Researcher: The target is a response regulatory domain-containing protein from Ignavibacteria.

Target sequence: MEAKPKILVLEDDDIIKQVYRALFTKTSEFDLVFCKNDTEIQEELAKNHFDLFLIDLGLGQGKDGVEIIRDLRQIEEYRTTPIMVITAYTTMKDERDCLIAGATKFIRKPFDNNKIRNEIKNLTANIS

Starting minibinder: GERLRALRDRLLFEFLFFLQILSILRQYFEDERRRVRGDRRARRRVDRRYRRFVRFAIRRFIRNVREIIREFRAGRLTPSVNYDGYRRLFQ

Predicted starting complex, target first:
């Protein structure tokens, strides 16, 4: 009898939100909270504890993503919490910048549906 | 050259991701339809929701393609696409 892991998802596109709901609701394993911007992230952090952050970045949003990751890592509660970045257009520099800022995993779109589901399960697993 | 490659890569990404979105939506709504087999009214509701999300996905795709073409014509299309990621989808 375990509470579902709660995942904060940064994404403002309604279709992509439904894609994430579709990917993760089959087994009812996760509780998803969607935020469209940093303001909503801060509001949700004040109300809830999160077990994983999923940062969905569009084209040209790498700098904003890096700042959000850095800000999350400044919060003592979230120093080691998994941060998964999912993005459409990447360079090796974009990936490196996100990882240096503190991202746990970096995934390119289009992605393998089972792989992303398994990564989230692994990252939120209660180990030992 | 480089401008045309950037255009090609951006359009290819949008099309491939659009196909992924449709695949995910189809599988999700097929599962939902199975959950309500034997309930004709519920099945109709699932079918209506599926059609609505497909329409929105198509509108999103068209909007994004129009924006890519507009940026290309204006000389503002940036070549930041990861070619290796797209090639894996064709193998």
């Amino acid at each position: 009898m375990e509470a579902k892991p709660k995942i904060l998802v940064l994404e403002d596109d309604d279709i992509i939100k439904q894609v994430y709901r579709a990917l993760f609701t089959k087994t009812s394993e996760f509780d998803l909270v969607f935020c469209k911007n940093d303001t909503e992230i801060q509001e949700e952090l004040a109300k809830n504890h999160f077990d994983l952050f999923l940062i969905d970045l569009g084209l040209g949003q790498g700098k904003d993503g890096v700042e959000i990751i850095r800000d999350l890592r400044q919060i003592e509660e979230y120093r080691t919490t998994p941060i998964m970045v999912i993005t459409a257009y990447t360079t090796m520099k974009d990936e490196r910048d996100c990882l240096i800022a503190g991202a746990t995993k970096f995934i390119r779109k289009p992605f393998d549906n089972n792989k992303i589901r398994n990564e989230i399960k692994n990252l939120t697993a209660n180990i030992s | 050259g480089e401008r045309l490659r950037a255009l090609r890569d951006r359009l290819l990404f949008e099309f491939l991701f659009f196909l992924q979105i449709l695949s995910i939506l189809r599988q999700y709504f097929e599962d939902e339809r199975r959950r309500v087999r034997g309930d004709r009214r519920a099945r109709r509701r699932v079918d209506r929701r599926y059609r609505r999300f497909v329409r929105f996905a198509i509108r999103r795709f068209i909007r994004n393609v129009r924006e890519i073409i507009r940026e290309f014509r204006a000389g503002r299309l940036t070549p930041s696409v990861n070619y290796d990621g797209y090639r894996r989808l064709f193998q």

Modeller: Every structure and every gain, loss or neutral effect described here is computed, not measured.

Researcher: What does Tyr28Trp do in the binder's first helix?

Modeller: Predicted binding is essentially unchanged. Either ring rests against target Ala22, so the larger one finds no new partner.

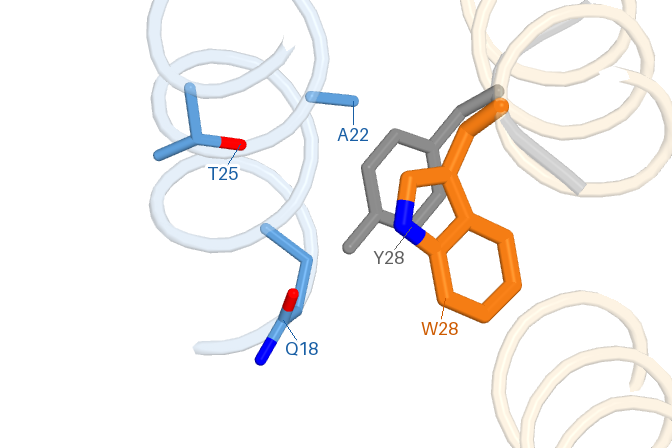
Tyr28Trp with target Gln18, Ala22 and Thr25, showing the old side chain in gray, the new in orange and target residues in blue. Throughout, dashed lines are the polar contacts of just the one model drawn; the text goes by what most predictions agree on, which may be fewer bonds.

Researcher: And Glu14Asp + Ile21Leu + Tyr28His, all in that helix?

Modeller: Predicted affinity decreases sharply, and the binder cannot be placed reliably. In the parent, Ile21 sits against target Ile15, Ile16 and Val19. Leucine's different branching may fit this hydrophobic patch poorly, but the mutations aren't separated here.

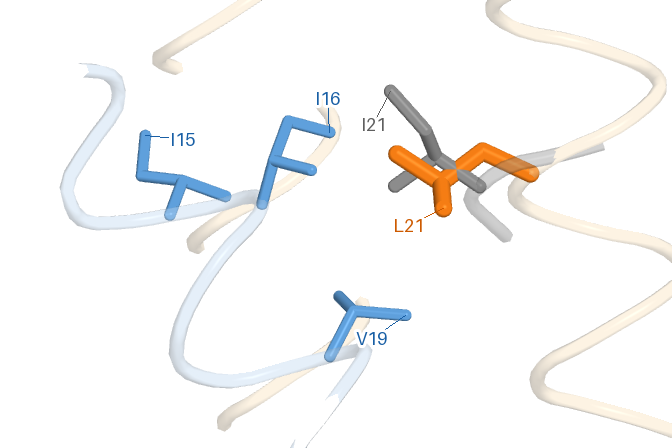
Ile21Leu with target Ile15, Ile16 and Val19.

Researcher: What about Gln20Arg, also in helix 1?

Modeller: It ranks far lower. Glutamine lies against target Pro110 and Phe111, hydrogen bonding to the Phe111 backbone and to Asn113. Arginine only grazes Asn113, probably because its longer, charged side chain cannot reproduce the amide's geometry.

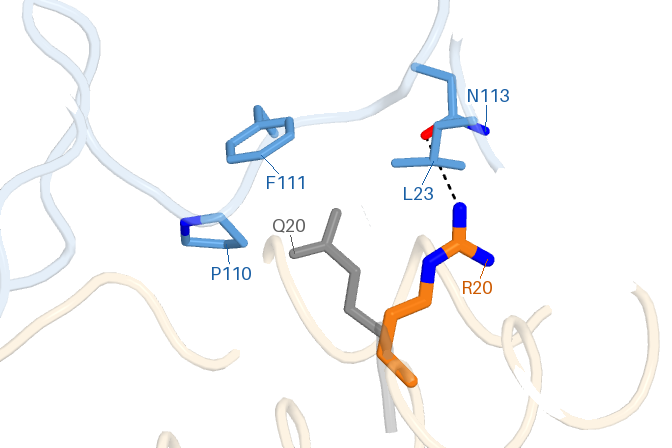
Gln20Arg with target Leu23, Pro110, Phe111 and Asn113.

Researcher: Ile24Trp, one turn along?

Modeller: Predicted binding is greatly reduced, with no dependable binding arrangement. Isoleucine fits against target Val19, Leu23 and Asn113, where an indole is probably too bulky.

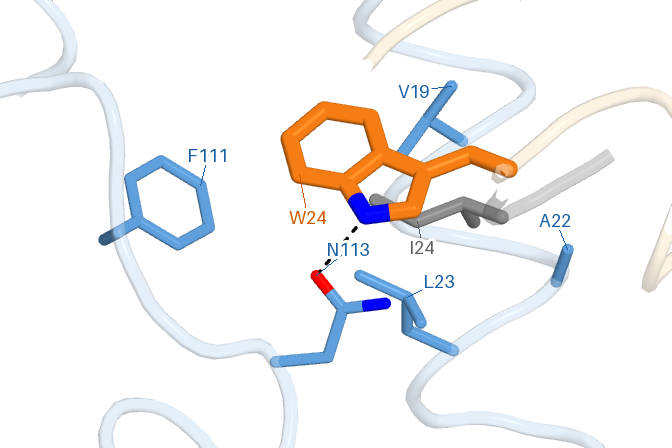
Ile24Trp with target Val19, Leu23 and Asn113.

Researcher: How does Phe53Tyr + Ser80Thr fare, in helix 2 and the following loop?

Modeller: It ranks about level with the parent. Tyrosine keeps phenylalanine's contacts with target Ile15 and Gln18. Threonine meets target Tyr89 more fully than serine, but binder Val81 loses that contact.

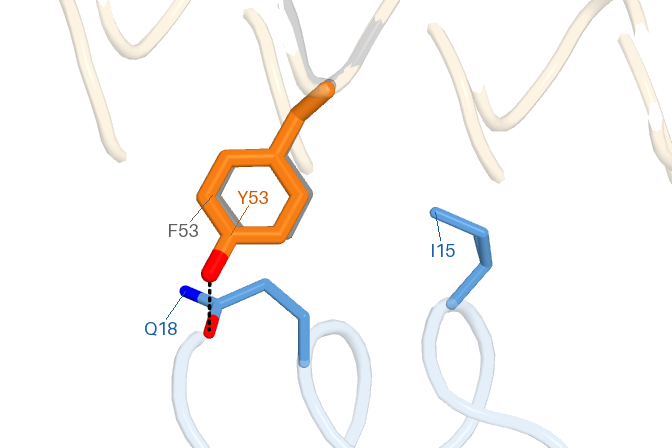
Phe53Tyr with target Ile15 and Gln18.

Researcher: Leu25Lys + Tyr28Phe + Arg60Ile, across the first two helices?

Modeller: Predicted affinity decreases, and the binder docks differently, with its residue 28 moving from target Ala22 to Leu59. Neither Lys25 nor Ile60 engages the target consistently. Losing Arg60's salt bridge to target Asp13 and its contact with Ile16 may contribute.

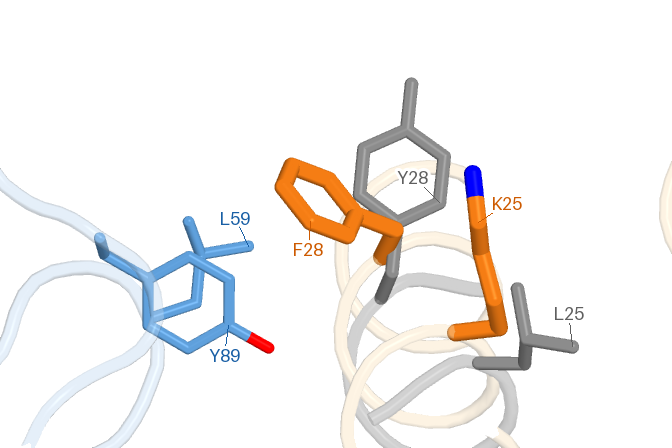
Tyr28Phe and Leu25Lys with target Leu59 and Tyr89, the old binder superimposed on the new pose.

Researcher: Glu14Gln alone?

Modeller: Predicted binding holds steady. Glutamate only brushes target Tyr89 and glutamine has no lasting contact, suggesting that this charge matters little.

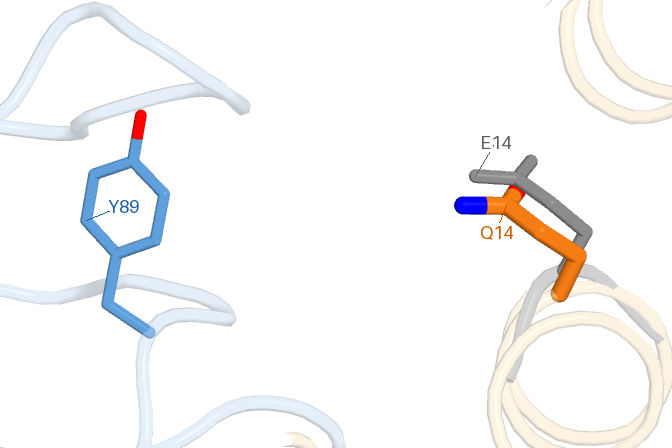
Glu14Gln with target Tyr89.

Researcher: Leu25Phe + Tyr86Leu, in helices 1 and 3?

Modeller: Predicted affinity increases, and this variant becomes the parent. Leu25 scarcely reaches target Gln18, whereas phenylalanine covers Ile15, Gln18 and Val19. Binder Arg60 also settles against target Asp13 and Ile15. Tyr86Leu gives up faint contacts with target Ala88 and Tyr89. Fuller hydrophobic coverage by Phe25 is a plausible cause, though neither mutation is isolated.

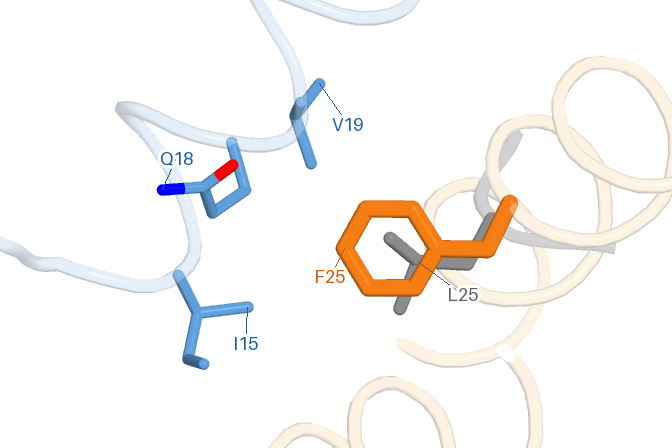
Leu25Phe with target Ile15, Gln18 and Val19.

Researcher: On that parent, what about Gln20Asn + Asn82Asp?

Modeller: The ranking hardly moves. The shorter amide keeps the hydrogen bond to the target's Phe111 backbone but loses the one to Asn113. In helix 3, Asp82 stays against target Thr90 and adds a salt bridge to Arg108. These effects may offset each other.

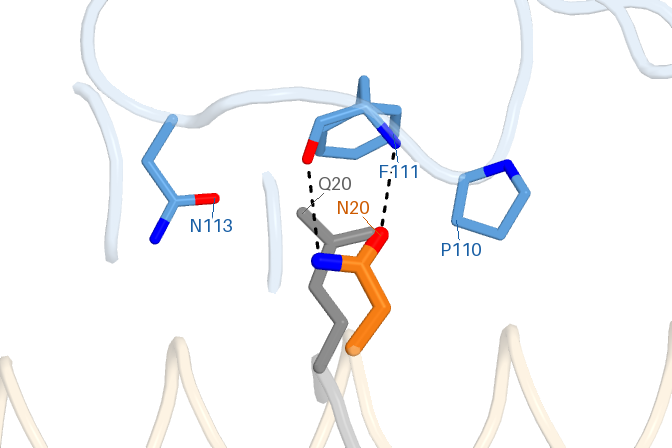
Gln20Asn with target Pro110, Phe111 and Asn113.

Researcher: Phe13Gln + Val81Ile + Leu86Ala?

Modeller: Predicted binding is about the same. In helix 1, Phe13's packing against target Ala88, Tyr89, Lys109 and Pro110 gives way to a hydrogen bond with the Ala88 backbone. The larger Ile81 trades target Leu59 for Thr91, Met92 and Arg108, perhaps compensating. Binder residue 86 has no stable contact either way.

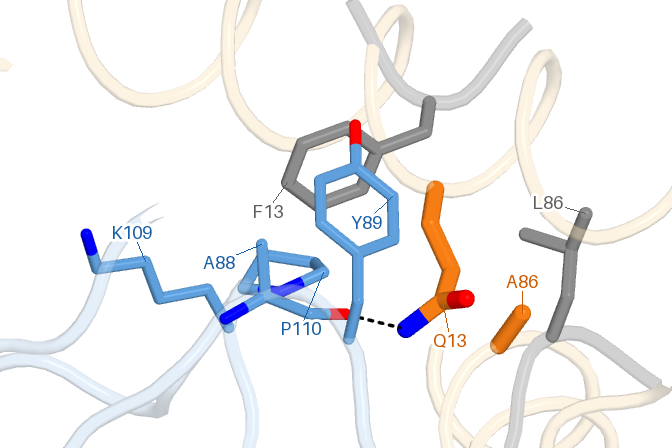
Phe13Gln and Leu86Ala with target Ala88, Tyr89, Lys109 and Pro110.

Researcher: Gly85His, in helix 3?

Modeller: Predicted binding is improved, making this the new parent. Glycine has no consistent partner, while histidine leans against target Arg108 and hydrogen bonds to the Pro110 backbone. A polar ring seems to suit this spot by offering both packing surface and a hydrogen bond.

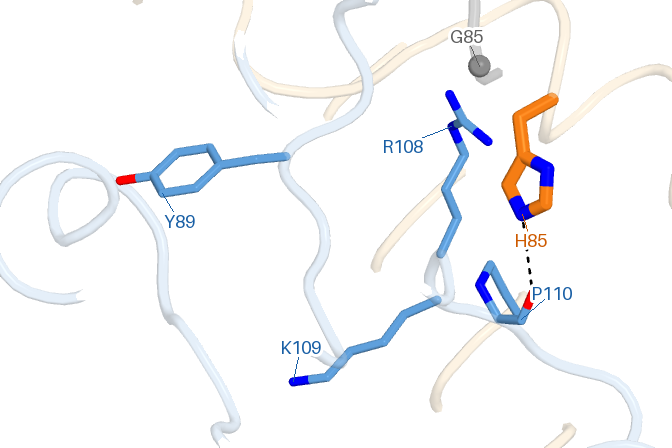
Gly85His with target Tyr89, Arg108, Lys109 and Pro110.

Researcher: What happens with Phe13His + Val81Asp?

Modeller: The variant ranks lower. Phenylalanine sits against target Ala88, Lys109 and Pro110, but the smaller, more polar histidine only skims that area. Asp81 gains a salt bridge to target Arg108, while binder Ile24 loses target Val19.

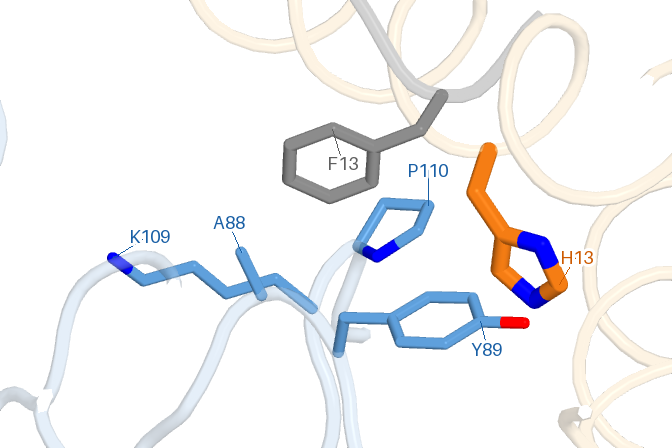
Phe13His with target Ala88, Tyr89, Lys109 and Pro110.

Researcher: And Val81Asp by itself?

Modeller: Predicted affinity is roughly unchanged. A marginal contact with target Ala88 becomes marginal contacts with Thr90 and Arg108. That points to Phe13His as the liability in the preceding pair.

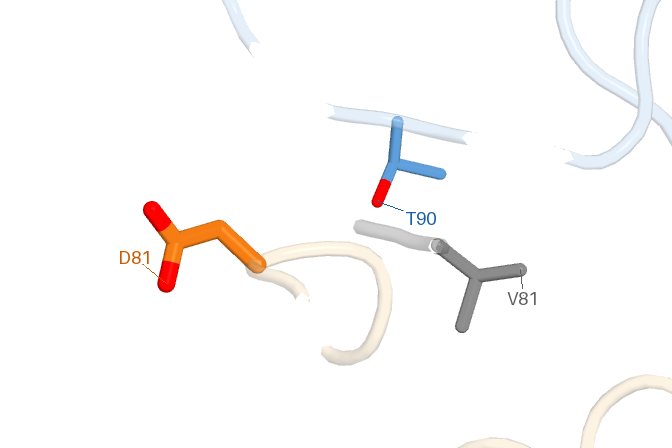
Val81Asp with target Thr90, the old binder superimposed on the new pose.

Researcher: Tyr28His on its own?

Modeller: It ranks alongside the parent. Histidine contacts target Ala22 as tyrosine and tryptophan do, so that small side chain appears to accept various rings.

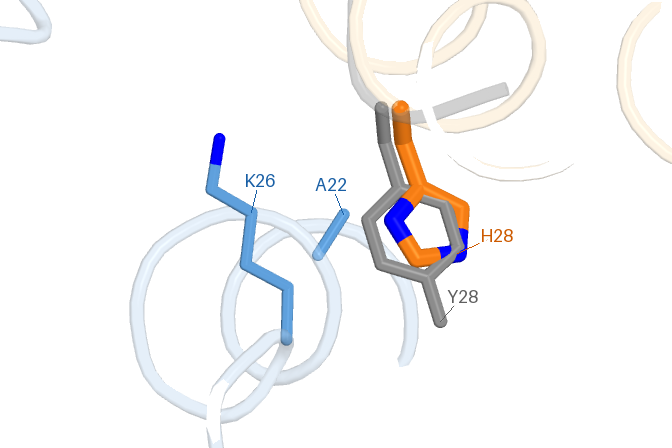
Tyr28His with target Ala22 and Lys26.

Researcher: How about His85Tyr?

Modeller: Predicted binding stays much the same, so histidine remains. Tyrosine preserves the contact with target Arg108 and the bond to the Pro110 backbone. Its added hydrogen bond to the Arg108 backbone brings no evident benefit.

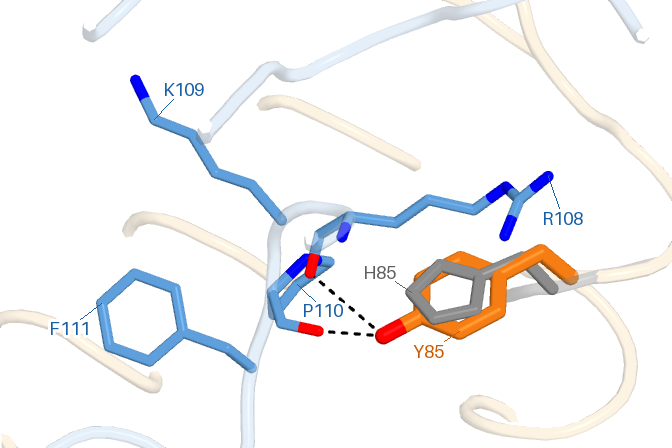
His85Tyr with target Arg108, Lys109, Pro110 and Phe111.

Researcher: Phe53Leu + Val81Asp + Leu89Phe?

Modeller: This variant ranks higher and becomes the parent. In helix 3, Phe89 extends leucine's contact with target Pro110 to Phe111. Where Val81 hardly reaches the target, Asp81 lies against Thr91 and forms backbone-mediated hydrogen bonds with Thr90, Met92 and Arg108. Leu53 loosens contact with target Gln18, which gains a hydrogen bond from binder Arg49. Since Val81Asp alone is neutral, the gain seems to need at least one of the other mutations.

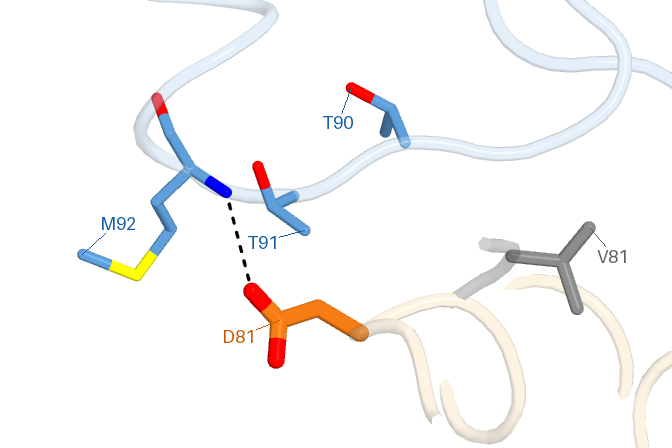
Val81Asp with target Thr90, Thr91 and Met92, the old binder superimposed on the new pose.

Researcher: Which design ranks highest overall?

Modeller: That one, carrying Leu25Phe + Phe53Leu + Val81Asp + Gly85His + Tyr86Leu + Leu89Phe. It ranks far above the start, and its interface is predicted with confidence.

Final sequence: GERLRALRDRLLFEFLFFLQILSIFRQYFEDERRRVRGDRRARRRVDRRYRRLVRFAIRRFIRNVREIIREFRAGRLTPSDNYDHLRRFFQ

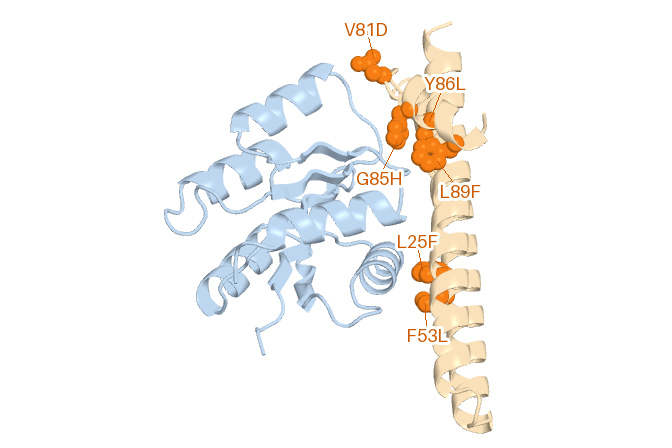
The final complex, with the target pale blue, the binder pale orange and side chains that differ from the start as orange spheres.

Researcher: What does this target want from a binder?

Modeller: The predictions favor hydrophobic coverage of the target's Ile15, Ile16, Val19 and Leu23, supplied by binder Ile21, Ile24, Phe25 and Phe56. Around target Pro110, they favor phenylalanines at binder positions 13, 17 and 89, an amide at 20 to bond with the target's Phe111 backbone, and a hydrogen-bonding ring, histidine or tyrosine, at 85.

Binder Arg60 and Asp31 complement the charges of target Asp13 and Lys26, and binder Asp81 engages the target's Thr90 to Met92 stretch. Support for Phe25, Asp81 and Phe89 comes only from combined mutations, while Phe17, Asp31 and Phe56 are never varied.

The predictions argue against arginine at binder position 20, tryptophan at 24 and probably histidine at 13. Less certainly, they discourage replacing Ile21 or Arg60. Position 14 tolerates losing its charge, and position 28 accepts several rings.